# Fitting a helical minibinder to ribosomal protein L23a

This site on 60S ribosomal protein L23a poses a problem of mixed chemistry: greasy side chains lie among tyrosine hydroxyls, acids and exposed backbone. A binder, here an 86-residue minibinder, has to cover the carbon without stranding the polar groups.

Target sequence: MCVDQYCLIKYPLTTIMSGPSAMKKIEDNNTLVFIVDKRANKPMIKMAVKKLYDIEIAKVNTLIRPDCEKKAYVRIAPDYDALDTANKIGII

Starting binder: DKKEELAKKVKKAKKLLKRIVPKMPDEQKAIIITTYAVYLLGAMKVLNRPDASDEEIEYMFRMLDVIIENLQPLLKQLEAEEEANQ

Modelled complex:
Amino acid sequence: MCVDQYCLIKYPLTTIMSGPSAMKKIEDNNTLVFIVDKRANKPMIKMAVKKLYDIEIAKVNTLIRPDCEKKAYVRIAPDYDALDTANKIGII
Amino acid sequence: DKKEELAKKVKKAKKLLKRIVPKMPDEQKAIIITTYAVYLLGAMKVLNRPDASDEEIEYMFRMLDVIIENLQPLLKQLEAEEEANQ
């Protein structure tokens, strides 16, 4: 049904950083958080994120929220170099 | 043109990150880059594809809208904290 990476990964869950608790959640474990298609399984999510952003993924965990949306926790591989990425795009 | 609009969003998000990252403690710079700059790579990849569909372009535009909505108040907060600490 919906199998391309754009349908599977709906949007990121980023919070307005108004306090230290939001940064602590992001800081934990090099993990990106997305709302994803409910039918997406972990291998589908892993492949979709790799295709979208060209990053290596260590692990995907999912849960179904009380509002019936599926949330995915996508842990980036431990050898990921965020600063190299920043140099490539010219923000540092 | 949808690609031109996406390119403007990429430029805006990049400008915000260039102002934010130096203001972060060193231990948090990698986290901010991982959280936000990765989306810029995705959008730039779509911009560089001559065969990118309208749906792909619109997807990245919406992703960057979310990112910019998070980055603008973060920059404002960081600037306010700098003034408070002077």

Every structure and every verdict on binding here is computed, not measured. Each mutant is made from and compared with the incumbent, the best design so far. Target residues are marked as such; all others are the binder's.

## The central helix and its flanks

Problem: Gln28 grazes target Met23, Ile33 rests on target Ala82 and Ala86, Lys45 forms a salt bridge with target Asp54, and Val46 brushes target Tyr6. If I introduce arginine, tyrosine, glutamine and threonine in their respective places, does binding go down?

Solution: Yes, predicted binding drops sharply, and no reliable complex emerges. Crowding by tyrosine or loss of the salt bridge could be responsible.

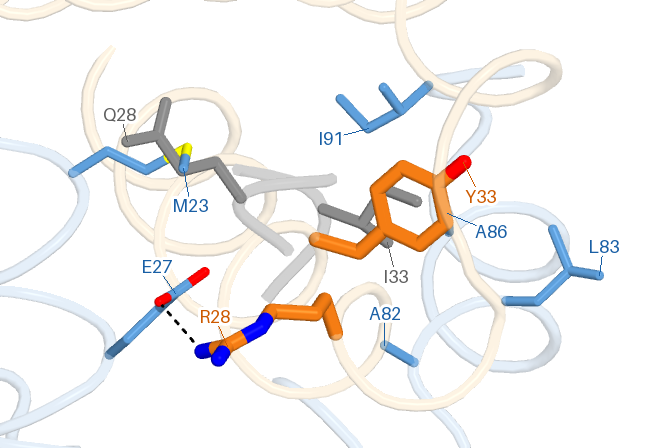
Tyrosine in place of Ile33 and arginine in place of Gln28 (old side chains gray, new orange), with target Met23, Ala82 and Ala86 in blue. In every panel, a dashed line is a polar contact in that particular model; the discussion ignores those that don't recur across predictions.

Problem: Lys14 hydrogen-bonds to the backbone of target Ile89, Leu40 touches that residue, and Val66 meets target Pro12. Are glutamate, valine and isoleucine tolerated in their respective places without loss of affinity?

Solution: Yes, predicted affinity is about unchanged, and the incumbent stays. Glu14 loses the hydrogen bond, but Val40 and Ile66 keep their partners, which may suffice.

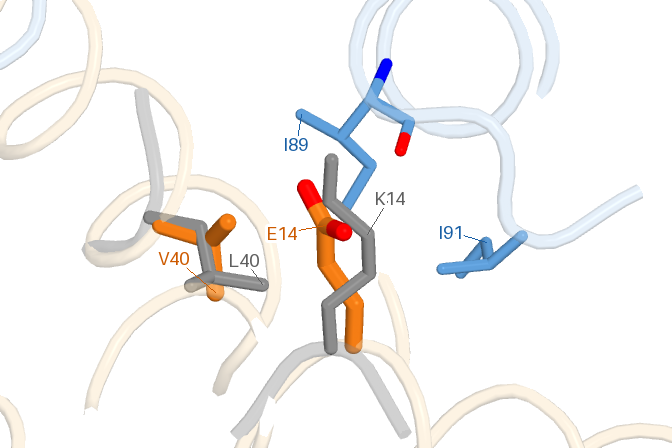
Glutamate in place of Lys14 and valine in place of Leu40, beside target Ile89 and Ile91.

Problem: Val21 grazes target Ile91, Val38 contacts target Tyr53 and Ile55, and Pro73 has no lasting partner. Does leucine in place of both valines, with isoleucine in place of Pro73, undermine the incumbent?

Solution: No, the mutant keeps pace in the prediction without displacing it. Leu21 settles against target Ile91 and Leu38 keeps both partners, suggesting room for slightly larger hydrophobic groups.

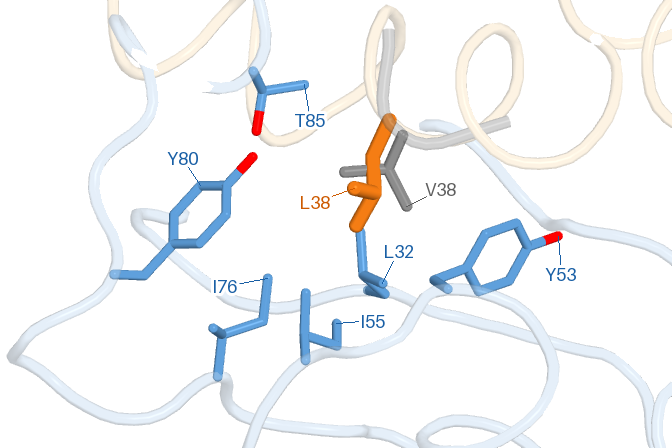
Leucine in place of Val38, with target Tyr53, Ile55 and Tyr80.

Problem: Lys18 lies on target Ile91, Thr35 skims target Leu32, and Gln77 skims target Met17. Do arginine, glutamate and isoleucine in their respective places help or hurt?

Solution: They help predicted binding, and all three carry forward. Arg18 hydrogen-bonds to the backbone of target Gly90, Glu35 lies against target Thr14 and Leu32, and Ile77 remains peripheral. Longer reach at 18 and 35 may explain the gain, though no change is isolated.

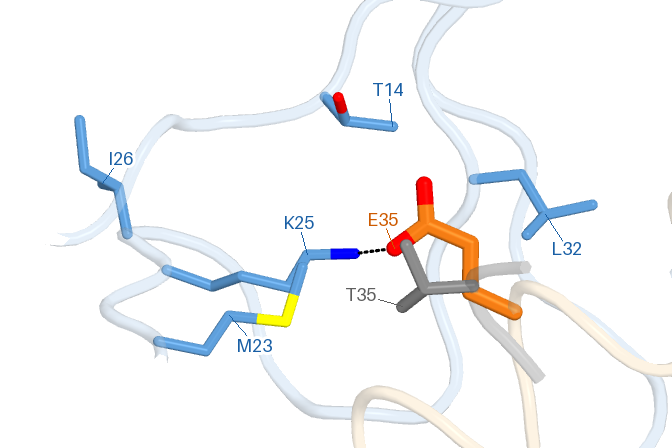
Glutamate in place of Thr35, with target Thr14, Ile26 and Leu32.

Problem: Leu17 covers target Ile91, Ile32 has no stable partner, and Lys45 engages target Lys51 and Asp54. If I introduce lysine in place of Leu17 and arginine in place of the other two, does binding go down?

Solution: Yes, predicted binding falls steeply, leaving no dependable pose. Putting charge against a hydrophobic isoleucine is one plausible cause.

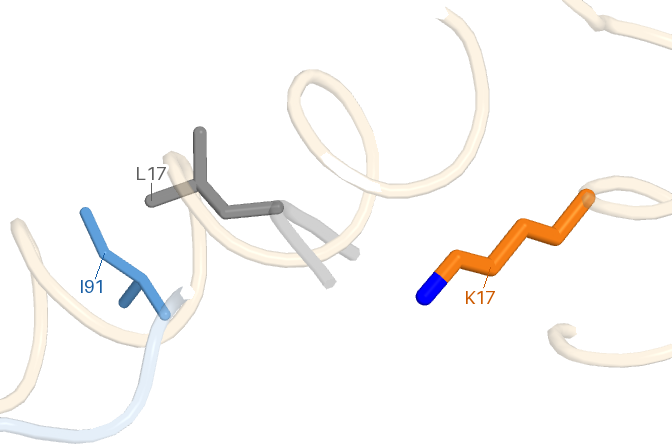
Lysine in place of Leu17, laid onto the earlier design's pose beside target Ile91.

Problem: Tyr39 nestles among target Pro12, Leu32, Phe34 and Tyr53, Leu40 touches target Ile89, and Ile32 and Leu78 make little contact. Are histidine in place of Tyr39, isoleucine in place of Leu40 and alanine in place of the other two tolerated?

Solution: No, predicted affinity falls. His39 hydrogen-bonds to target Tyr53, Ile40 keeps its partner, and the alanines stay clear. Positions 35 and 39 both lose target Leu32, but the contacts identify no single culprit.

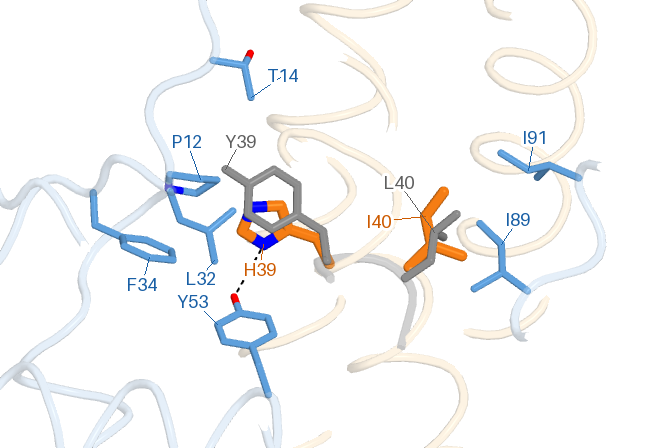
Histidine in place of Tyr39 and isoleucine in place of Leu40, with target Phe34, Tyr53 and Ile89.

Problem: Met24 brushes target Met23, while Ile31, Tyr36 and Glu81 contact target Asn29, Thr14 and Pro20, respectively. Do isoleucine, leucine, histidine and tyrosine in their places, in that order, undermine the incumbent?

Solution: Yes, severely, according to the prediction. Ile24 and Leu31 keep their neighbours, but His36 scarcely reaches target Thr14 and Tyr81 finds no partner. Thinner packing may contribute.

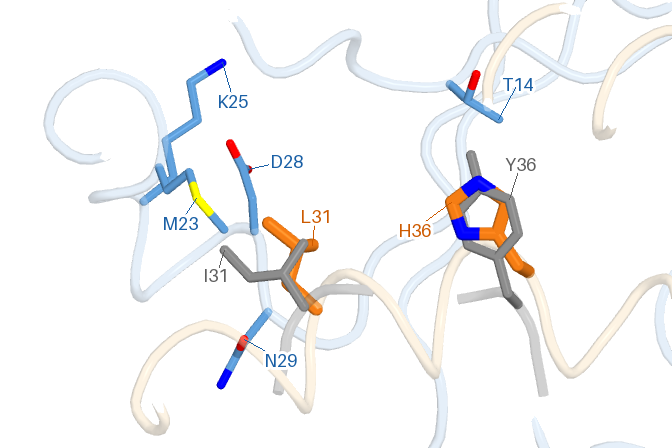
Leucine in place of Ile31 and histidine in place of Tyr36, with target Asn29 and Thr14.

## Around target Thr85, Tyr6 and Thr14

Problem: Ala37 sits against target Thr85 and Ala86, Lys45 meets target Asp54, and Glu56 and Tyr59 touch target Tyr6. Do leucine, histidine, tyrosine and tryptophan in their respective places help or hurt?

Solution: They hurt predicted binding, and the binder shifts. Leu37 reaches target Ile89 and Ile91, His45 turns to target Tyr6, and Lys14 and Arg18 lose their original backbone hydrogen bonds. Added bulk may force this rearrangement.

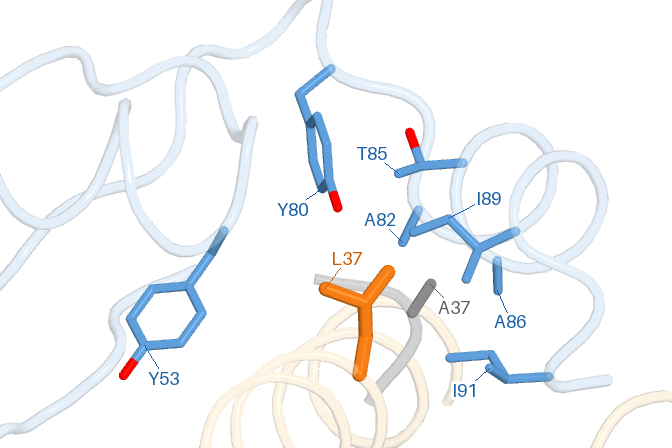
Leucine in place of Ala37, with target Thr85, Ala86, Ile89 and Ile91.

Problem: Ile31 touches target Asn29, Ala37 faces target Thr85 and Ala86, and Val66 grazes target Pro12. If I introduce threonine, aspartate and isoleucine in their respective places, does binding go down?

Solution: Yes, predicted binding plunges, and the binder cannot be placed reliably. Ile66 appears in an earlier neutral mutant, so suspicion falls on the others, especially Asp37, whose charge would be costly to bury.

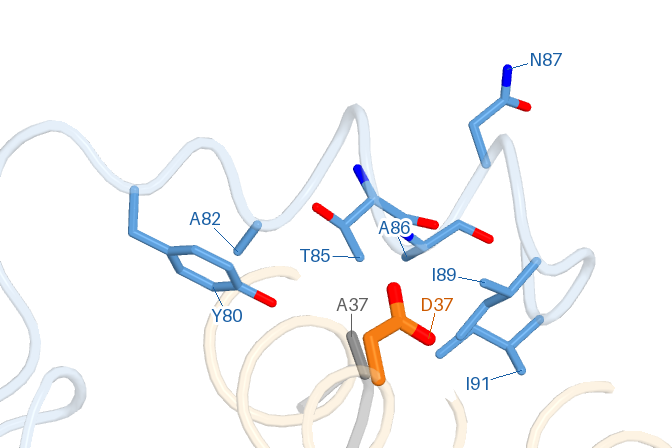
Aspartate in place of Ala37, laid onto the earlier design's pose near target Thr85 and Ala86.

Problem: Ile32 makes no persistent contact with the target. Is alanine in place of Ile32 tolerated without loss of affinity?

Solution: Yes, computed affinity is about the same, and the incumbent remains. Ala32 only brushes target Ile16, so the larger side chain seems dispensable.

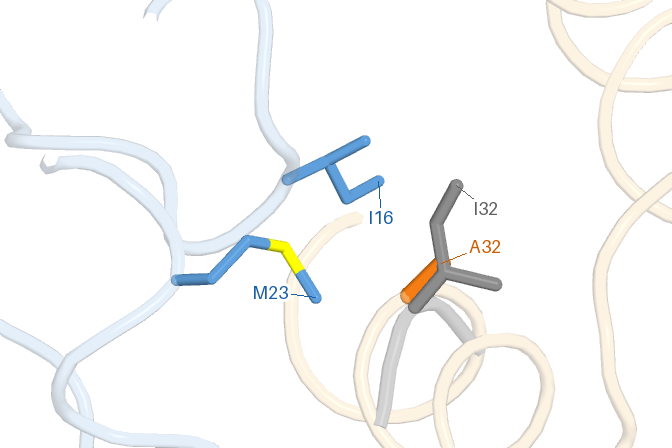
Alanine in place of Ile32, with target Ile16 and Met23.

Problem: Arg18 holds target Gly90 and Ile91, Glu35 meets target Thr14 and Leu32, Ala37 faces target Thr85, and Val38 touches target Leu32, Tyr53, Ile55 and Tyr80. Do glutamate, alanine, leucine and alanine in their respective places undermine the incumbent?

Solution: Yes, modelled binding weakens. Glu18 and Ala35 hardly reach their partners, and Ala38 retains only target Tyr53. Leu37 spreads across more surface, apparently without making up for the lost packing.

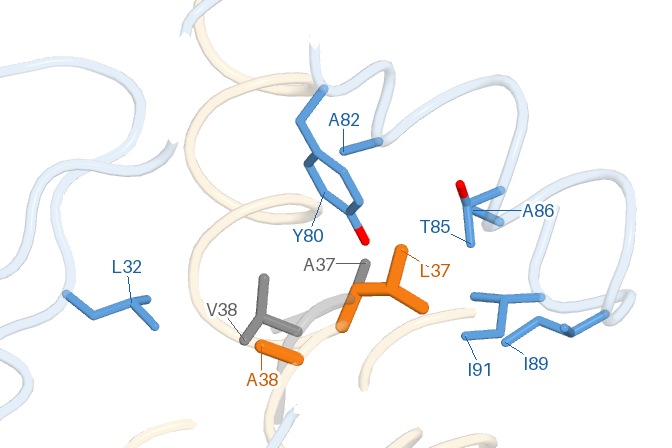
Leucine in place of Ala37 and alanine in place of Val38, with target Leu32, Tyr80 and Thr85.

Problem: Lys14 hydrogen-bonds to the backbone of target Ile89, Glu35 and Tyr36 lean on target Thr14, and Glu56 hydrogen-bonds to target Tyr6. Do arginine, methionine, glutamate and lysine in their respective places help or hurt?

Solution: They hurt predicted binding. Both hydrogen bonds disappear, and Met35 and Glu36 merely skim target Thr14. An earlier mutant loses the Lys14 bond harmlessly, so the other losses look likelier causes.

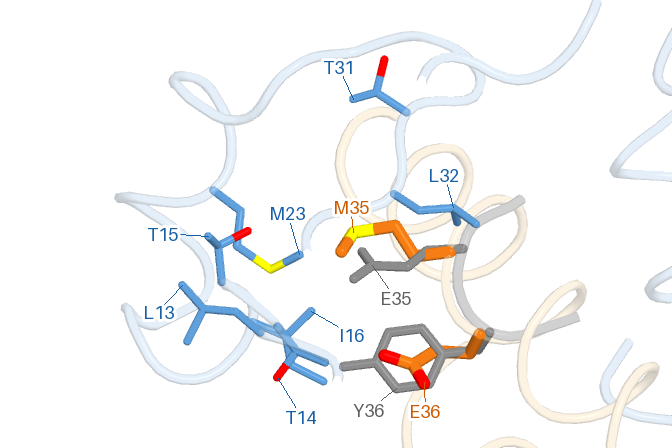
Methionine in place of Glu35 and glutamate in place of Tyr36, with target Thr14, Ile16 and Leu32.

## Target Tyr80, Tyr53 and the C-terminal tail

Problem: Gln28 and Tyr59 hydrogen-bond to the backbones of target Met23 and Ile9, and Thr34 touches target Tyr80 and Ala82. If I introduce aspartate in place of Gln28, methionine in place of Thr34 and phenylalanine in place of Tyr59, does binding go down?

Solution: No, predicted binding holds steady, and the incumbent stays. Both bonds vanish, but Phe59 keeps its ring contacts and Met34 adds target Asn30, Thr31 and Leu32, perhaps compensating.

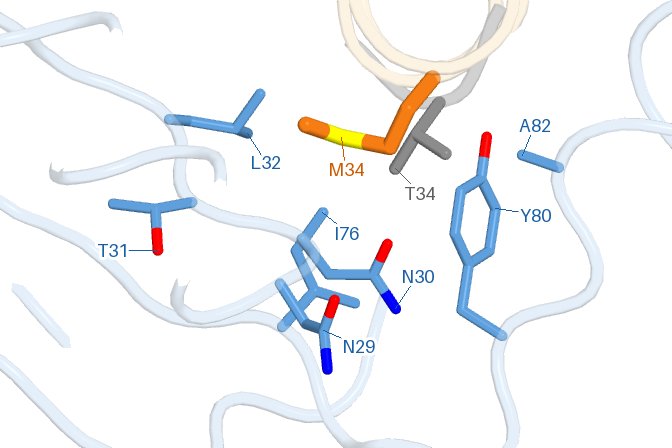
Methionine in place of Thr34, with target Asn30, Leu32 and Tyr80.

Problem: Ala37 rests on target Thr85 and Ala86. Is serine in place of Ala37 tolerated without loss of affinity?

Solution: Yes, and predicted affinity even improves, making this the incumbent. Ser37 keeps both contacts and hydrogen-bonds to target Tyr80. This lone change earns the credit, probably because it supplies a hydroxyl without leucine's bulk or aspartate's charge.

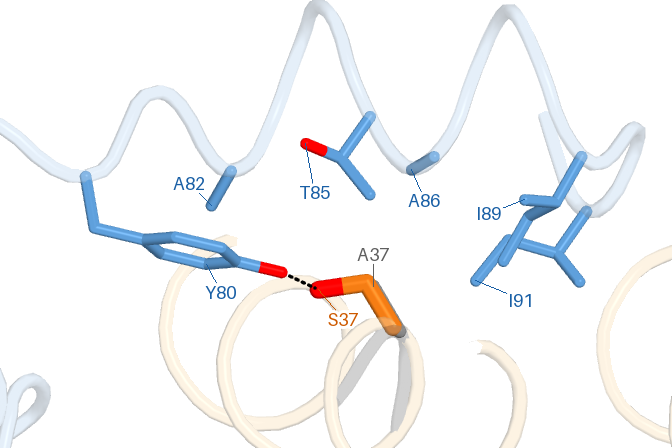
Serine in place of Ala37, with target Tyr80, Thr85 and Ala86.

Problem: Leu78 has no lasting partner on the target. Does alanine in place of Leu78 undermine what the incumbent does well?

Solution: No, it keeps pace in predicted binding, though it is not adopted. Ala78 also stays clear of the target, suggesting that this position lies outside the working interface.

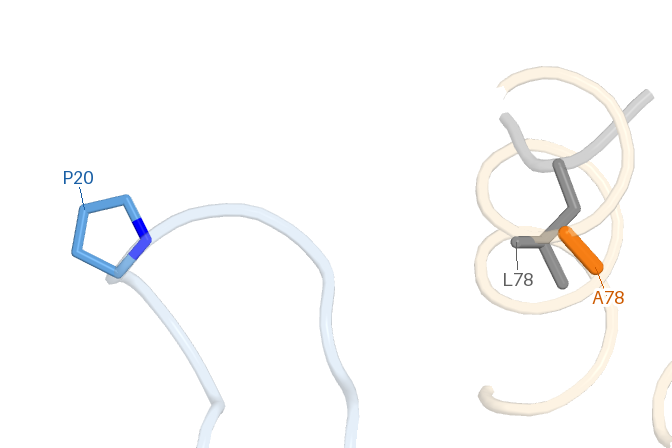
Alanine in place of Leu78, with target Pro20.

Problem: Arg18 and Ser37 hydrogen-bond to target Gly90 and Tyr80, Lys45 pairs with target Asp54, and Ile67 lacks a regular contact. Do lysine, isoleucine, glutamine and methionine in their respective places help or hurt?

Solution: They hurt predicted binding badly, and no trustworthy pose results. Isoleucine lacks serine's hydroxyl and may crowd the site, while glutamine cannot form a salt bridge. Their separate costs are unknown.

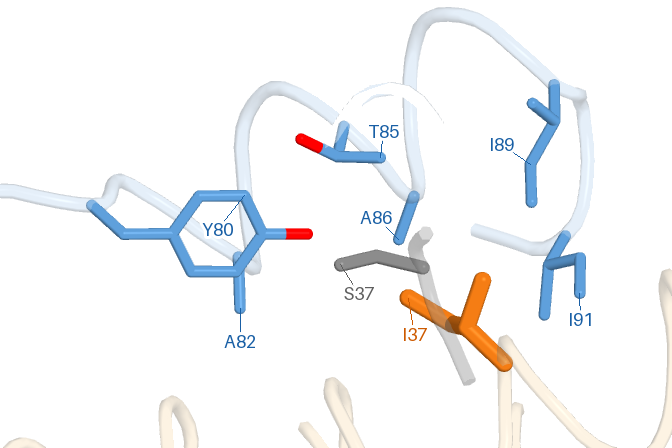
Isoleucine in place of Ser37, with target Tyr80, Thr85 and Ala86.

Problem: Arg18 holds target Gly90 and Ile91, Ile33 touches target Ala82, Leu83 and Ile92, and Tyr36 meets target Thr14. If I introduce leucine in place of all three, and glutamine in place of the now unengaged Glu81, does binding go down?

Solution: No, computed binding holds steady, and the incumbent remains. Leu36 and Gln81 lack partners, but Leu18 and Leu33 both cover target Ile91 and Ile92. Hydrophobic contact may offset arginine's lost hydrogen bond.

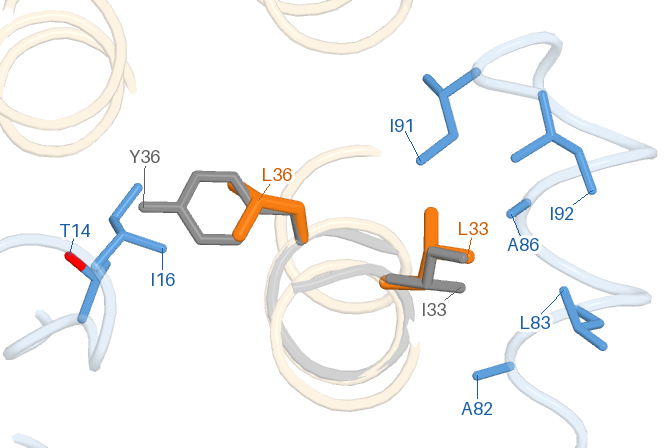
Leucine in place of Ile33 and Tyr36, with target Thr14, Ile91 and Ile92.

Problem: Arg18 hydrogen-bonds to the backbone of target Gly90 and lies along target Ile91. Is histidine in place of Arg18 tolerated without loss of affinity?

Solution: No, predicted affinity falls sharply. His18 loses the bond and only grazes target Ile91 and Ile92. Lysine, arginine and leucine all cover target Ile91, whereas glutamate and histidine do not, so that packing may matter more than the bond.

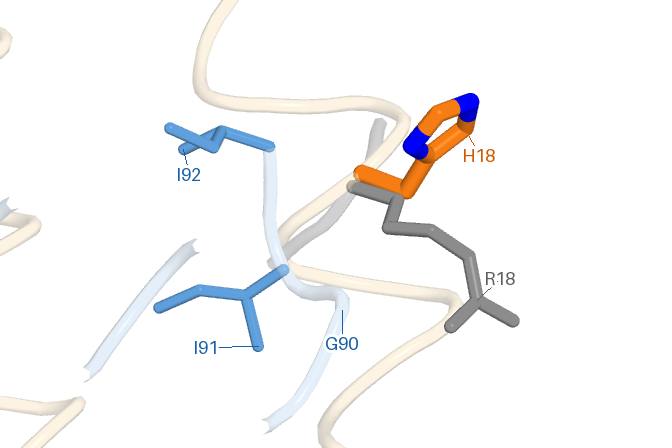
Histidine in place of Arg18, with target Gly90, Ile91 and Ile92.

Problem: Ala30 grazes target Asn29, Tyr39 sits among target Pro12, Leu32, Phe34 and Tyr53, Leu41 touches target Thr85, and Glu56 hydrogen-bonds to target Tyr6. Do arginine, histidine, alanine and leucine in their respective places undermine the incumbent?

Solution: No, they build on its predicted binding, and all four are kept. His39 hydrogen-bonds to target Tyr53 and Leu56 rests on target Tyr6, while Arg30 and Ala41 touch little. Tyr36 and the Val38 backbone gain hydrogen bonds to target Thr14 and Tyr80, respectively, perhaps because the helix seats better. His39 also occurs in a losing mutant, so it cannot take the credit alone.

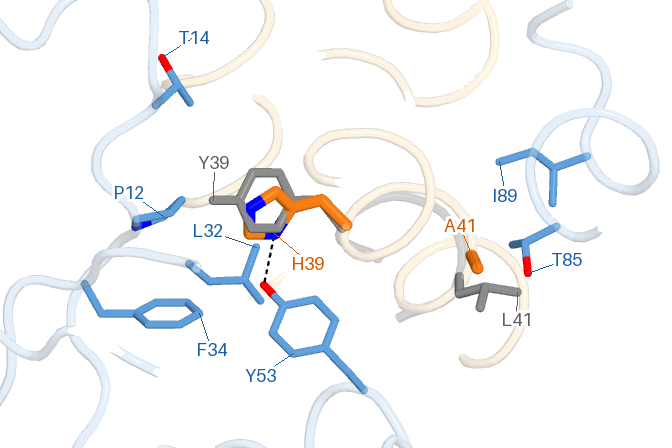
Histidine in place of Tyr39 and alanine in place of Leu41, with target Phe34, Tyr53 and Thr85.

## The whole interface

This last mutant is the overall best, with a confidently modelled interface and far better predicted binding than the start. It carries Arg18, Arg30, Glu35, Ser37, His39, Ala41, Leu56 and Ile77.

Final binder: DKKEELAKKVKKAKKLLRRIVPKMPDEQKRIIITEYSVHLAGAMKVLNRPDASDELIEYMFRMLDVIIENLQPLLKILEAEEEANQ

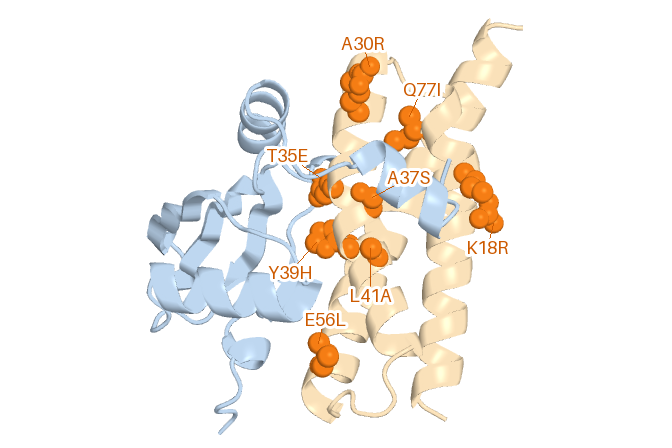
The final complex, with the target pale blue, the binder pale orange and side chains that differ from the start as orange spheres.

The predictions favor a central helix that combines close packing with hydrogen bonds to the target's tyrosines. Position 37 does best small and uncharged, with serine reaching target Tyr80. Position 38 suits valine or leucine against target Tyr53, and position 39 holds a ring against target Pro12 and Phe34. Glu35 and Tyr36 cover target Thr14, while an aliphatic residue at 33 meets target Ile92.

On the flanks, the predictions favor covering target Ile91 with Leu17 and with arginine, or possibly leucine, at 18. They also favor keeping Lys45 beside target Asp54 and a tyrosine or phenylalanine at 59 against target Ile9 and Leu52. Positions 32 and 78 can shrink to alanine at little predicted cost.

The clearest thing to avoid is histidine at 18. Bulk or charge at 37, charge at 17 and replacement of Lys45 also accompany weaker predicted binding, although each appears only alongside other changes.